The target was a bacterial DUF5615 domain-containing protein.

Target sequence: MKIRFQADADLRRPIVTGLKRRESAIDFRTAQEAGLAGLDDLMVLGIAADEERLLVSHDVNTMPEHFARFIETRTSAGVILISQQLSYRDAIEGLLRVWITTEAEDWRNILSFLPR

Starting antibody Fv: VH: QVQLPESGPRLVKPSETLSLTCSVSGESINNPFTIWTWIRQHPGKGLEWIGNIYKNGYTEYSPSLKTRLTISIDTSKNQFYLRLNSATAADTAVYYCARVQEIIIVKPPLHHGMDVWGQGTTVTVSS VL: DIVMTQSPLSLPVTPGEPASISCRSSQSFDPSKGPLFIDWYLQKPGQSPQLLIYLASNRFSGVPDRFSGSGSGTYFTLKISRVEAEDVGVYYCMQSLQLPPTFGQGTKVEIK

Predicted starting complex, target first:
């Protein structure tokens, strides 16, 4: 099954819009559409998990620990953390590569980084 | 135990195609969180990245070799391949294949990097 | 391309003494923005390279604790607290933040 993405509130909007422009078949839900503004990591993880969406975030510092705690009791559809040093172009290319080379099922309870 | 032996002709004539095979044993090449890579090392020199391939055939190539380079994968044979067209003496090197482990957090954090290398195969390009 | 510059290129050492190898990058790596995609490899004489340190500071499985990595920004260091005879070989740093991944030139460690 193809990956369905969820943008965290801190994810730069050009990454979301640029990826959808590169491949219109990609289902990428915005943080605004999901009402994520002001929510903590555990709540954001819960919302993404309820929708079976792979969460995409810049929160490289706290998300790994919160994710590890989350998957003790709940199943996540996965998390990708994007380095803030990546350009929009490289972040978009990285996410496109993930969408092409992996399936949604591969990401159950997996957290990884871009670059990989 | 995972192993990545390289094989192919050790002598290649100038202008011909350098062709190598990496045979993966001990695990399936069809792995979503690994990257299969080619590295080379010129005589007495350091390491040079050639390119990557993913299980679905997606490739990434060194800019300096891109115009002559094809990397391919056959998941049914558990192998991936290097083809470098129009070989010159400058392509004389030891060629390694390697497994790149992606960083993933499932239990204790997994490592990152080229954690398994082939033994290397020397390819000489000369008339 | 990110250029990785190693120093020294040759490092004669006395067994039992500490050793230090540096690697400087042409671009800055900020730990507050994600993992530091800097790895260290050792190529022992006649062998393939082997992973020693990943993500700047983590020892790979089976690597003795006399090896340590550190750094951020543009400057990274591999240290050996007490060099042993088996530590001879060429040490490489590598960045994998951007394509193409690039290696330093190598530091040849020898027993003097």
């Amino acid at each position: 099954m193809k990956i369905r993405f969820q943008a965290d509130a801190d994810l730069r909007r050009p990454i979301v819009t640029g990826l959808k422009r590169r491949e219109s078949a990609i289902d990428f839900r915005t943080a605004q559409e999901a009402g994520l503004a002001g929510l903590d990591d555990l709540m954001v993880l819960g919302i993404a998990a309820d929708e079976e969406r792979l969460l995409v975030s810049h929160d490289v510092n706290t998300m790994p620990e919160h994710f590890a705690r989350f998957i003790e009791t709940r199943t996540s559809a996965g998390v990708i953390l994007i380095s803030q040093q990546l350009s929009y172009r490289d972040a978009i290319e990285g996410l496109l590569r993930v969408w092409i080379t992996t399936e949604a099922e591969d990401w159950r309870n997996i957290l990884s980084f871009l670059p990989r | 135990q995972v192993q990545l032996p390289e094989s192919g002709p050790r002598l290649v004539k100038p202008s011909e195609t350098l062709s190598l095979t990496c045979s993966v044993s001990g695990e399936s090449i069809n792995n979503p969180f690994t990257i299969w890579t080619w590295i080379r090392q010129h005589p007495g020199k350091g390491l040079e990245w050639i390119g990557n391939i993913y299980k679905n055939g997606y490739t990434e190539y060194s800019p300096s070799l891109k115009t002559r380079l094809t990397i391919s994968i056959d998941t049914s044979k558990n192998q991936f391949y290097l083809r470098l067209n129009s070989a010159t003496a400058a392509d004389t090197a030891v060629y390694y294949c390697a497994r790149v482990q992606e960083i993933i957090i499932v239990k204790p954090p997994l490592h990152h990097g080229m954690d398994v290398w082939g033994q290397g195969t020397t390819v000489t390009v000369s008339s | 391309d990110i250029v990785m510059t190693q120093s020294p290129l040759s490092l004669p050492v006395t067994p039992g003494e500490p050793a230090s190898i540096s690697c400087r990058s042409s671009q800055s790596f900020d730990p507050s923005k994600g993992p530091l995609f800097i790895d260290w490899y050792l190529q022992k004489p006649g062998q393939s390279p082997q992973l020693l340190i990943y993500l700047a500071s983590n020892r790979f499985s089976g690597v003795p604790d006399r090896f340590s990595g550190s750094g951020s920004g543009t400057y990274f260091t591999l240290k050996i607290s007490r060099v042993e005879a088996e530590d001879v070989g060429v040490y490489y740093c590598m960045q994998s933040l951007q394509l193409p991944p690039t290696f330093g030139q190598g530091t040849k460690v020898e027993i003097k």

All structures were computed, and the effect of each change was inferred from a model's assessment of the interface rather than measured.

## Candidate 1: H:Phe33Gly and H:Ile103Val

Combining H:Phe33Gly with H:Ile103Val reduced predicted binding. (H: and L: mark the heavy and light chains, target residues have no prefix, and numbering is sequential along each chain.) In CDR-H1, glycine gave up the ring's packing against Asp106, Trp107 and Ile110. In CDR-H3, valine met Ile110, whereas isoleucine had touched Phe113 and made a backbone hydrogen bond to Ser112. The pose also shifted, and neither change could be blamed alone.

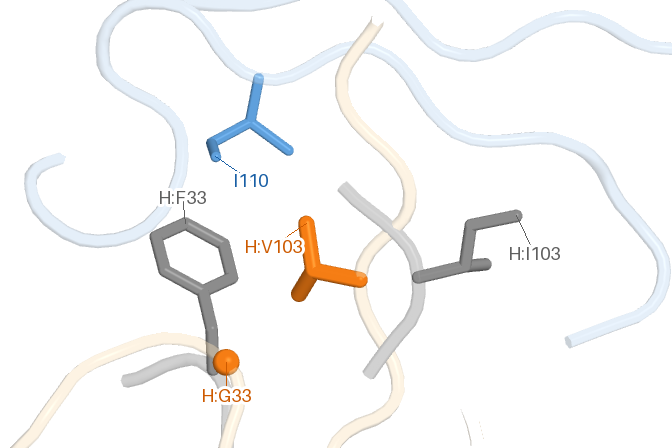
H:Phe33Gly and H:Ile103Val near Ile110, with the old binder laid onto the new pose, old side chains gray, new ones orange and target residues blue. Throughout, dashed lines are the polar contacts of just the one model drawn; the discussion ignores those that don't recur across predictions.

## Candidate 2: H:Val106Ser and L:Ser28His

With H:Val106Ser and L:Ser28His, predicted affinity held steady. The CDR-H3 valine had rested on Ile110, while serine only grazed it and Asn109. In CDR-L1, histidine kept the hydrogen bond to Gln85, which came from the backbone and apparently did not require serine.

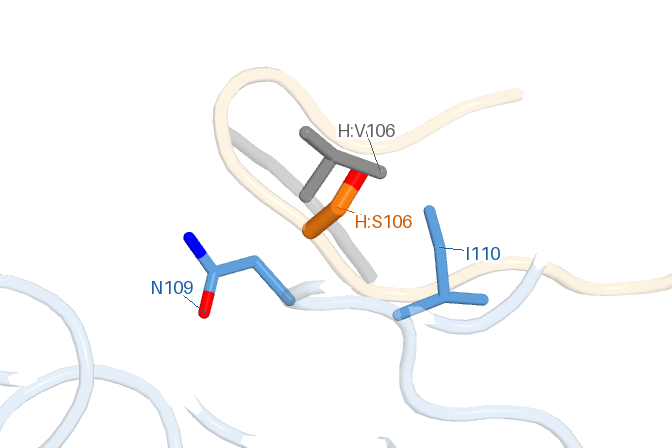
H:Val106Ser beside Asn109 and Ile110.

## Candidate 3: L:Lys33Asn

L:Lys33Asn left predicted binding essentially unchanged. Asparagine still lay against Gln85, but lost lysine's packing with Gln84 and its backbone hydrogen bonds to Ser83 and Gln84. Either these CDR-L1 contacts contributed little, or a new salt bridge between H:Lys107 and Glu72 compensated.

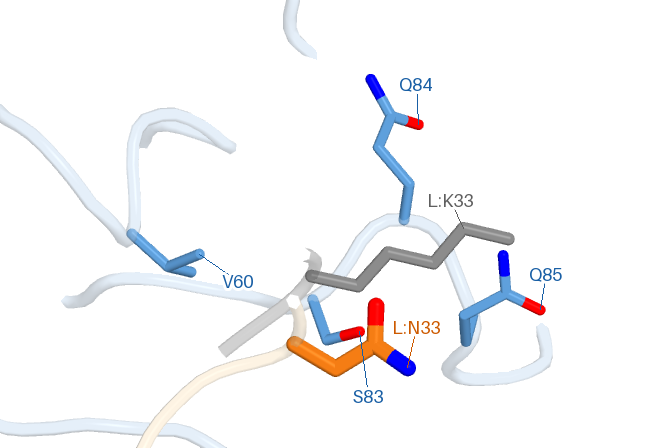
L:Lys33Asn with Val60, Ser83, Gln84 and Gln85.

## Candidate 4: H:Glu102Asp

Shortening a CDR-H3 side chain through H:Glu102Asp made little difference to predicted affinity. Aspartate stayed against Arg116 without forming glutamate's salt bridge, suggesting that the charge pair was dispensable.

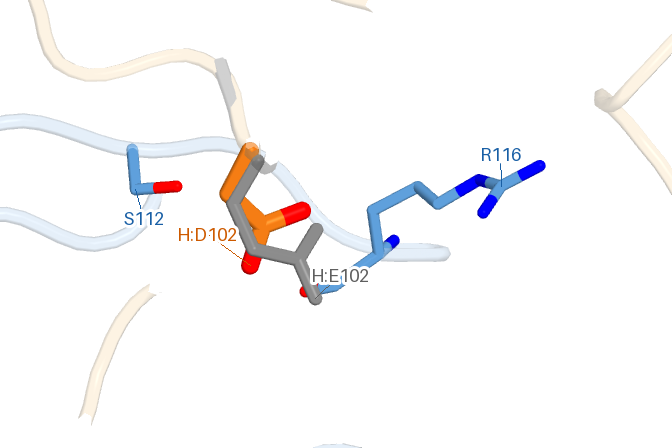
H:Glu102Asp near Ser112 and Arg116.

## Candidate 5: H:Pro32Tyr and L:Ser28His

Predicted affinity fell when H:Pro32Tyr accompanied L:Ser28His. Tyrosine kept proline's contact with Asp106 but not its backbone hydrogen bond to Arg116, and the H:Glu102 salt bridge disappeared. Histidine again preserved the bond to Gln85, so the CDR-H1 change was the likelier cause, although it was never tested alone.

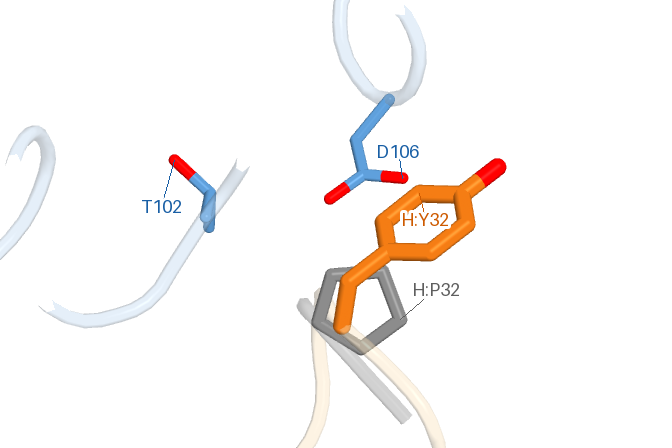
H:Pro32Tyr beside Thr102 and Asp106.

## Candidate 6: H:Phe33Tyr

By the model, H:Phe33Tyr was about as likely to bind as the current lead, still the starting antibody. Tyrosine remained against Asp106 and hydrogen-bonded to its backbone, while packing with Trp107 and Ile110 lapsed. The polar contact may have balanced the lost hydrophobic ones.

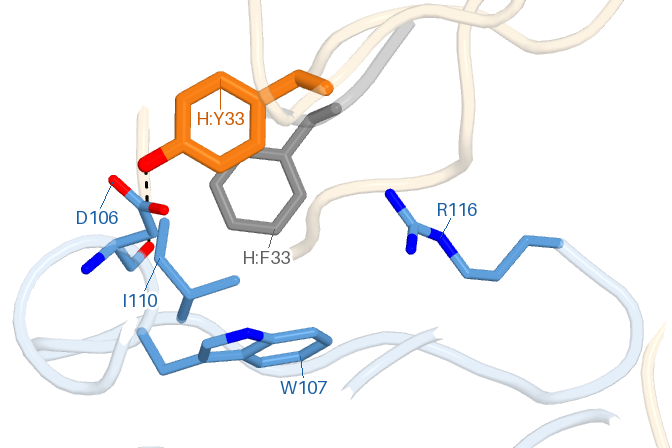
H:Phe33Tyr among Asp106, Trp107, Ile110 and Arg116.

## Candidate 7: H:Glu102His and H:Ile104Met

H:Glu102His together with H:Ile104Met had no appreciable effect on predicted binding. Histidine stayed against Arg116, exchanging the salt bridge for a hydrogen bond to the Phe113 backbone. The flexible methionine lay along Leu111, Ser112 and Phe113 instead of Ile110. Again, the charge pair appeared replaceable.

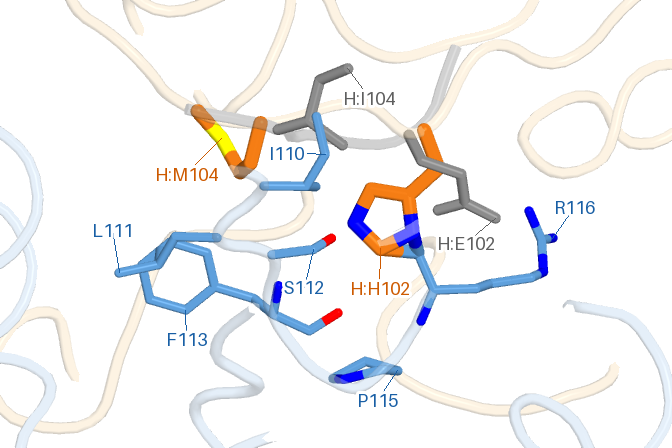
H:Glu102His and H:Ile104Met with Ile110 through Phe113, Pro115 and Arg116.

## Candidate 8: L:Phe37His

The modelled interface improved with L:Phe37His, and this candidate became the current lead. Phenylalanine in CDR-L1 had simply rested on Pro115. Histidine packed against both Pro115 and Arg116 and hydrogen-bonded to their backbone, suggesting that a polar ring better suited the end of the target chain. Other contacts rearranged, including a new salt bridge from H:Lys55 to Asp106, but that bridge had also formed in candidate 1, where predicted binding was reduced.

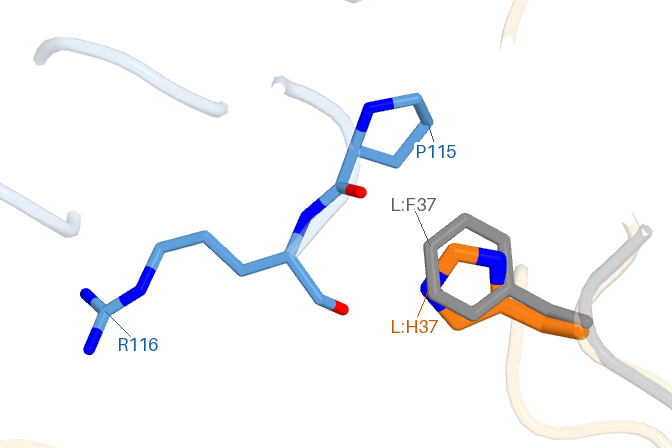
L:Phe37His beside Pro115 and Arg116, with the old binder laid onto the new pose.

## Candidate 9: H:Glu60Asp and H:Val106Ile

Adding H:Glu60Asp and H:Val106Ile increased predicted affinity, and both were carried forward. The shorter CDR-H2 acid retained its salt bridge to Arg97. Valine had no persistent contact in the previous lead, whereas the larger isoleucine reached Pro64 and Phe67 on a target helix and paired its backbone with that of Leu111. Neighbouring H:Lys107 also settled against Ile71. This extended CDR-H3 contact offered a plausible explanation, though the changes were not separated.

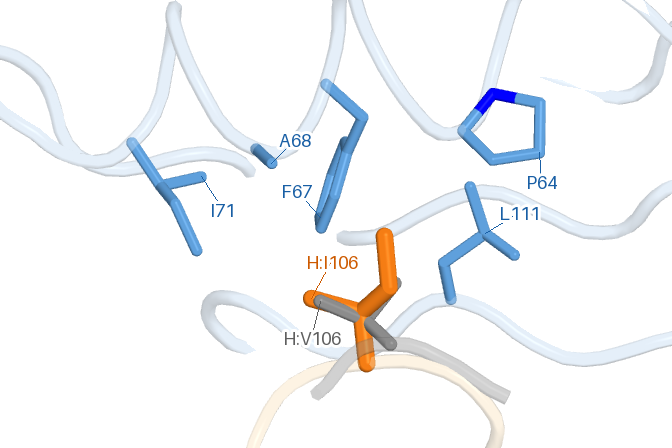
H:Val106Ile with Pro64, Phe67, Ala68, Ile71 and Leu111.

## Candidate 10: H:Tyr54Ile

Predicted affinity fell sharply with H:Tyr54Ile in CDR-H2. Isoleucine still touched Thr101 but, lacking a hydroxyl, could not reproduce tyrosine's hydrogen bond to Arg97. Contacts elsewhere with Pro64, Ile71 and Pro115 were also lost, so tyrosine may have helped seat the whole antibody.

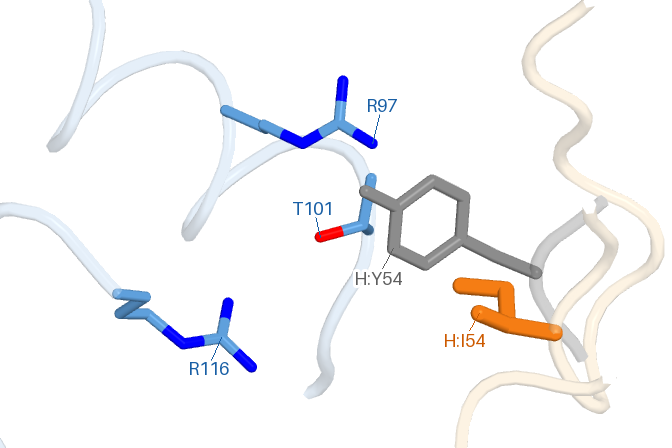
H:Tyr54Ile with Arg97, Thr101 and Arg116.

## Candidate 11: H:Phe33Asp

H:Phe33Asp made the antibody far less likely to bind, by the model. Aspartate gained a salt bridge to Arg116 but abandoned Asp106, Trp107 and Ile110, and H:Ile106 lost its backbone pairing with Leu111. Since tyrosine had been tolerated, this partly hydrophobic patch seemed to favor an aromatic ring over a small charged group.

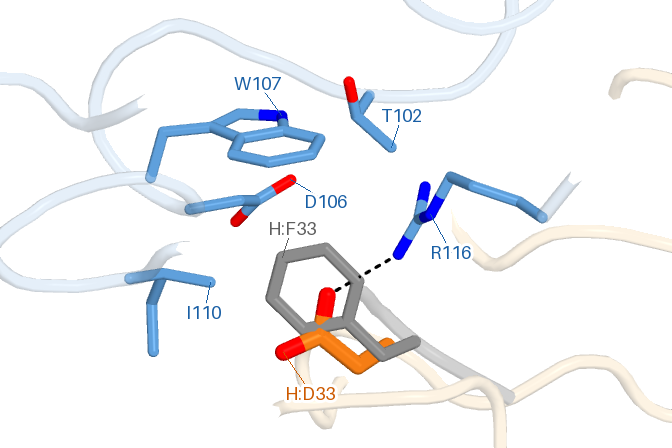
H:Phe33Asp among Thr102, Asp106, Trp107, Ile110 and Arg116.

## Candidate 12: H:Ile105Leu

Predicted binding was about the same after H:Ile105Leu, which was not retained. Leucine reproduced isoleucine's backbone pairing with Leu111 and its packing against Leu111 and Phe113. The target strand apparently accepted either hydrophobic isomer, and the loss of contact between H:Ile106 and Pro64 had no evident cost.

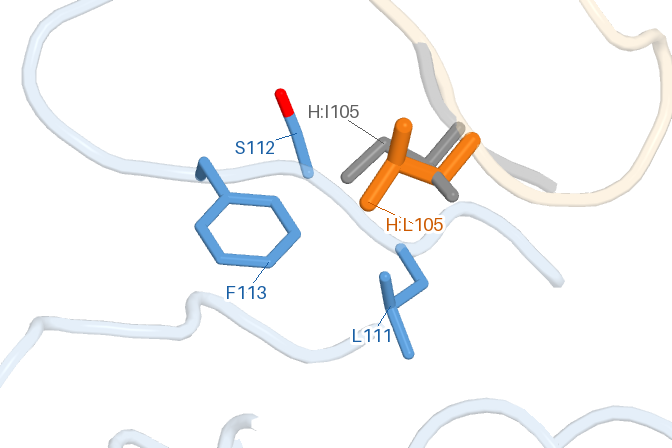
H:Ile105Leu alongside Leu111, Ser112 and Phe113.

## Candidate 13: H:Pro108Gly

With H:Pro108Gly, predicted affinity rose, and the change joined the current lead. Neither residue made lasting contact with the target, so direct interactions did not explain the gain. Nearby, the H:Ile103 backbone acquired a hydrogen bond to Arg116, while H:Ile106 left Pro64. Replacing rigid proline with glycine may have let CDR-H3 adopt a more suitable shape.

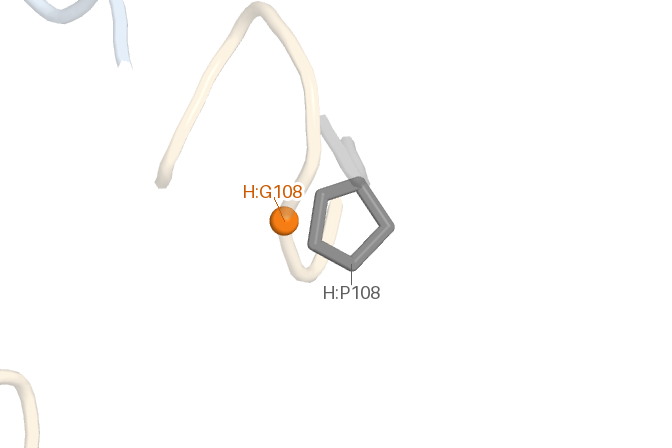
H:Pro108Gly, with no target residue close enough to be drawn.

## Candidate 14: H:Asn56Tyr and L:Leu99Tyr

The modelled interface deteriorated greatly with H:Asn56Tyr and L:Leu99Tyr. In CDR-H2, asparagine's hydrogen bond to the Ile100 backbone gave way to tyrosine packing against Thr101 and bonding to Glu103. In CDR-L3, leucine had only brushed Arg97, and tyrosine found no stable partner. The pose shifted, separating H:Lys55 from Asp106, H:Ile103 from Arg116 and H:Ile106 from Phe67, though other contacts formed. Added bulk at either site could have been responsible.

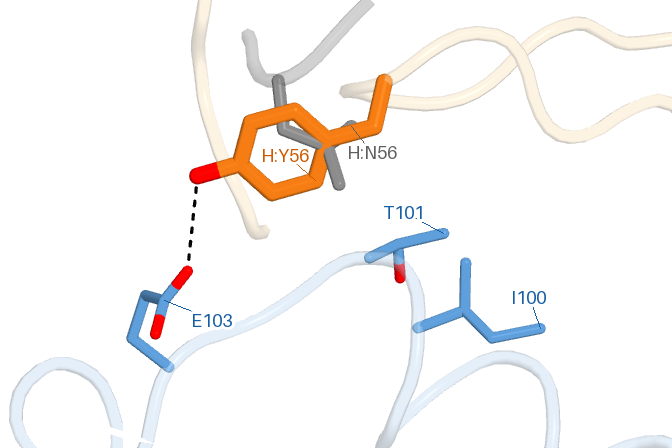
H:Asn56Tyr near Ile100, Thr101 and Glu103.

## Candidate 15: H:Ile106Lys

H:Ile106Lys decreased predicted affinity. Lysine lay against Ile110, giving up isoleucine's packing with Phe67 and Leu111 and its backbone pairing with the strand. Other CDR-H3 contacts with Ile71 and Arg116 also lapsed. A charged side chain was probably a poor match for the hydrophobic surface between helix and strand.

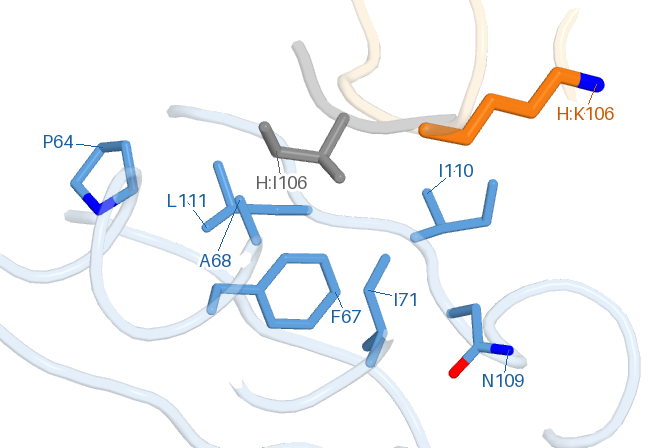
H:Ile106Lys with target residues including Phe67, Ile71, Ile110 and Leu111.

## Candidate 16: H:Phe33Lys and H:Tyr54Asp

Predicted binding was severely reduced by H:Phe33Lys with H:Tyr54Asp. The original rings had engaged Asp106, Trp107 and Ile110 at one site, and Arg97 and Thr101 at the other. The model could not place the altered antibody reliably, so no new contacts could be interpreted, but the result agreed with the earlier losses on removing either ring.

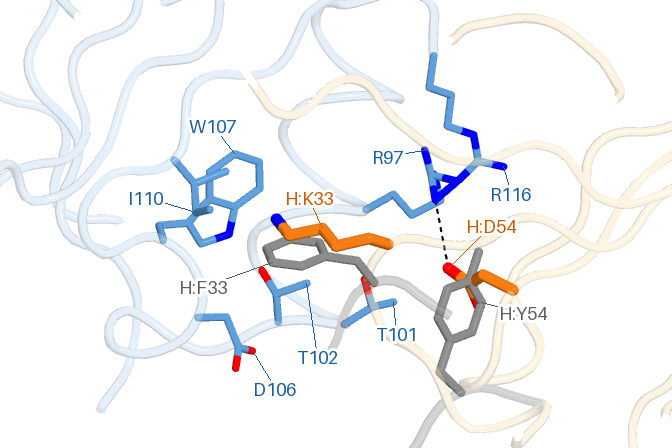
H:Phe33Lys and H:Tyr54Asp with target residues including Arg97, Thr101, Asp106 and Trp107.

## The resulting design

Candidate 13 was the best overall, carrying L:Phe37His, H:Glu60Asp, H:Val106Ile and H:Pro108Gly. Its interface was modelled with confidence, and its predicted binding was greatly improved over the start.

Final sequence: VH: QVQLPESGPRLVKPSETLSLTCSVSGESINNPFTIWTWIRQHPGKGLEWIGNIYKNGYTDYSPSLKTRLTISIDTSKNQFYLRLNSATAADTAVYYCARVQEIIIIKGPLHHGMDVWGQGTTVTVSS VL: DIVMTQSPLSLPVTPGEPASISCRSSQSFDPSKGPLHIDWYLQKPGQSPQLLIYLASNRFSGVPDRFSGSGSGTYFTLKISRVEAEDVGVYYCMQSLQLPPTFGQGTKVEIK

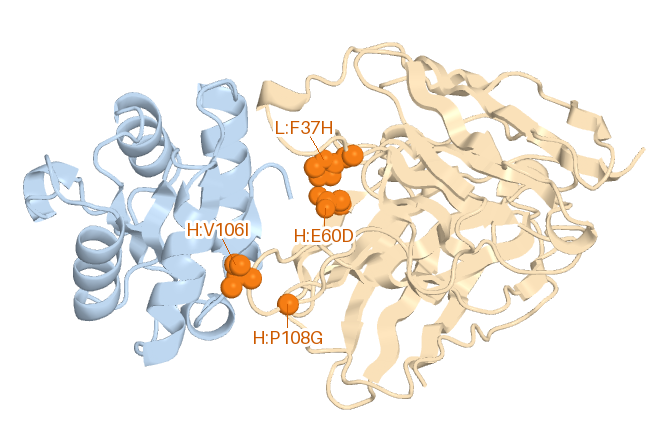
The whole final complex, with the target pale blue, the binder pale orange and side chains that differ from the start as orange spheres.

Against this target, the predictions favored a hydrophobic CDR-H3 segment paired with the strand from Leu111 to Phe113. This meant isoleucine or leucine at H:105, isoleucine at H:106 reaching Phe67, and a flexible glycine at H:108. Around it, they favored an aromatic ring at H:33 against Asp106, tyrosine at H:54 bonding to Arg97, and histidine at L:37 engaging the backbone of Pro115 and Arg116. Either acid at H:60 paired with Arg97, while H:102 and L:33 tolerated the alternatives tried.

The predictions argued against replacing the rings at H:33 or H:54 with non-aromatic residues, even for a new salt bridge, and against lysine at H:106. More tentatively, because these were tried only in pairs of changes, they disfavored bulky tyrosines at H:32, H:56 and L:99.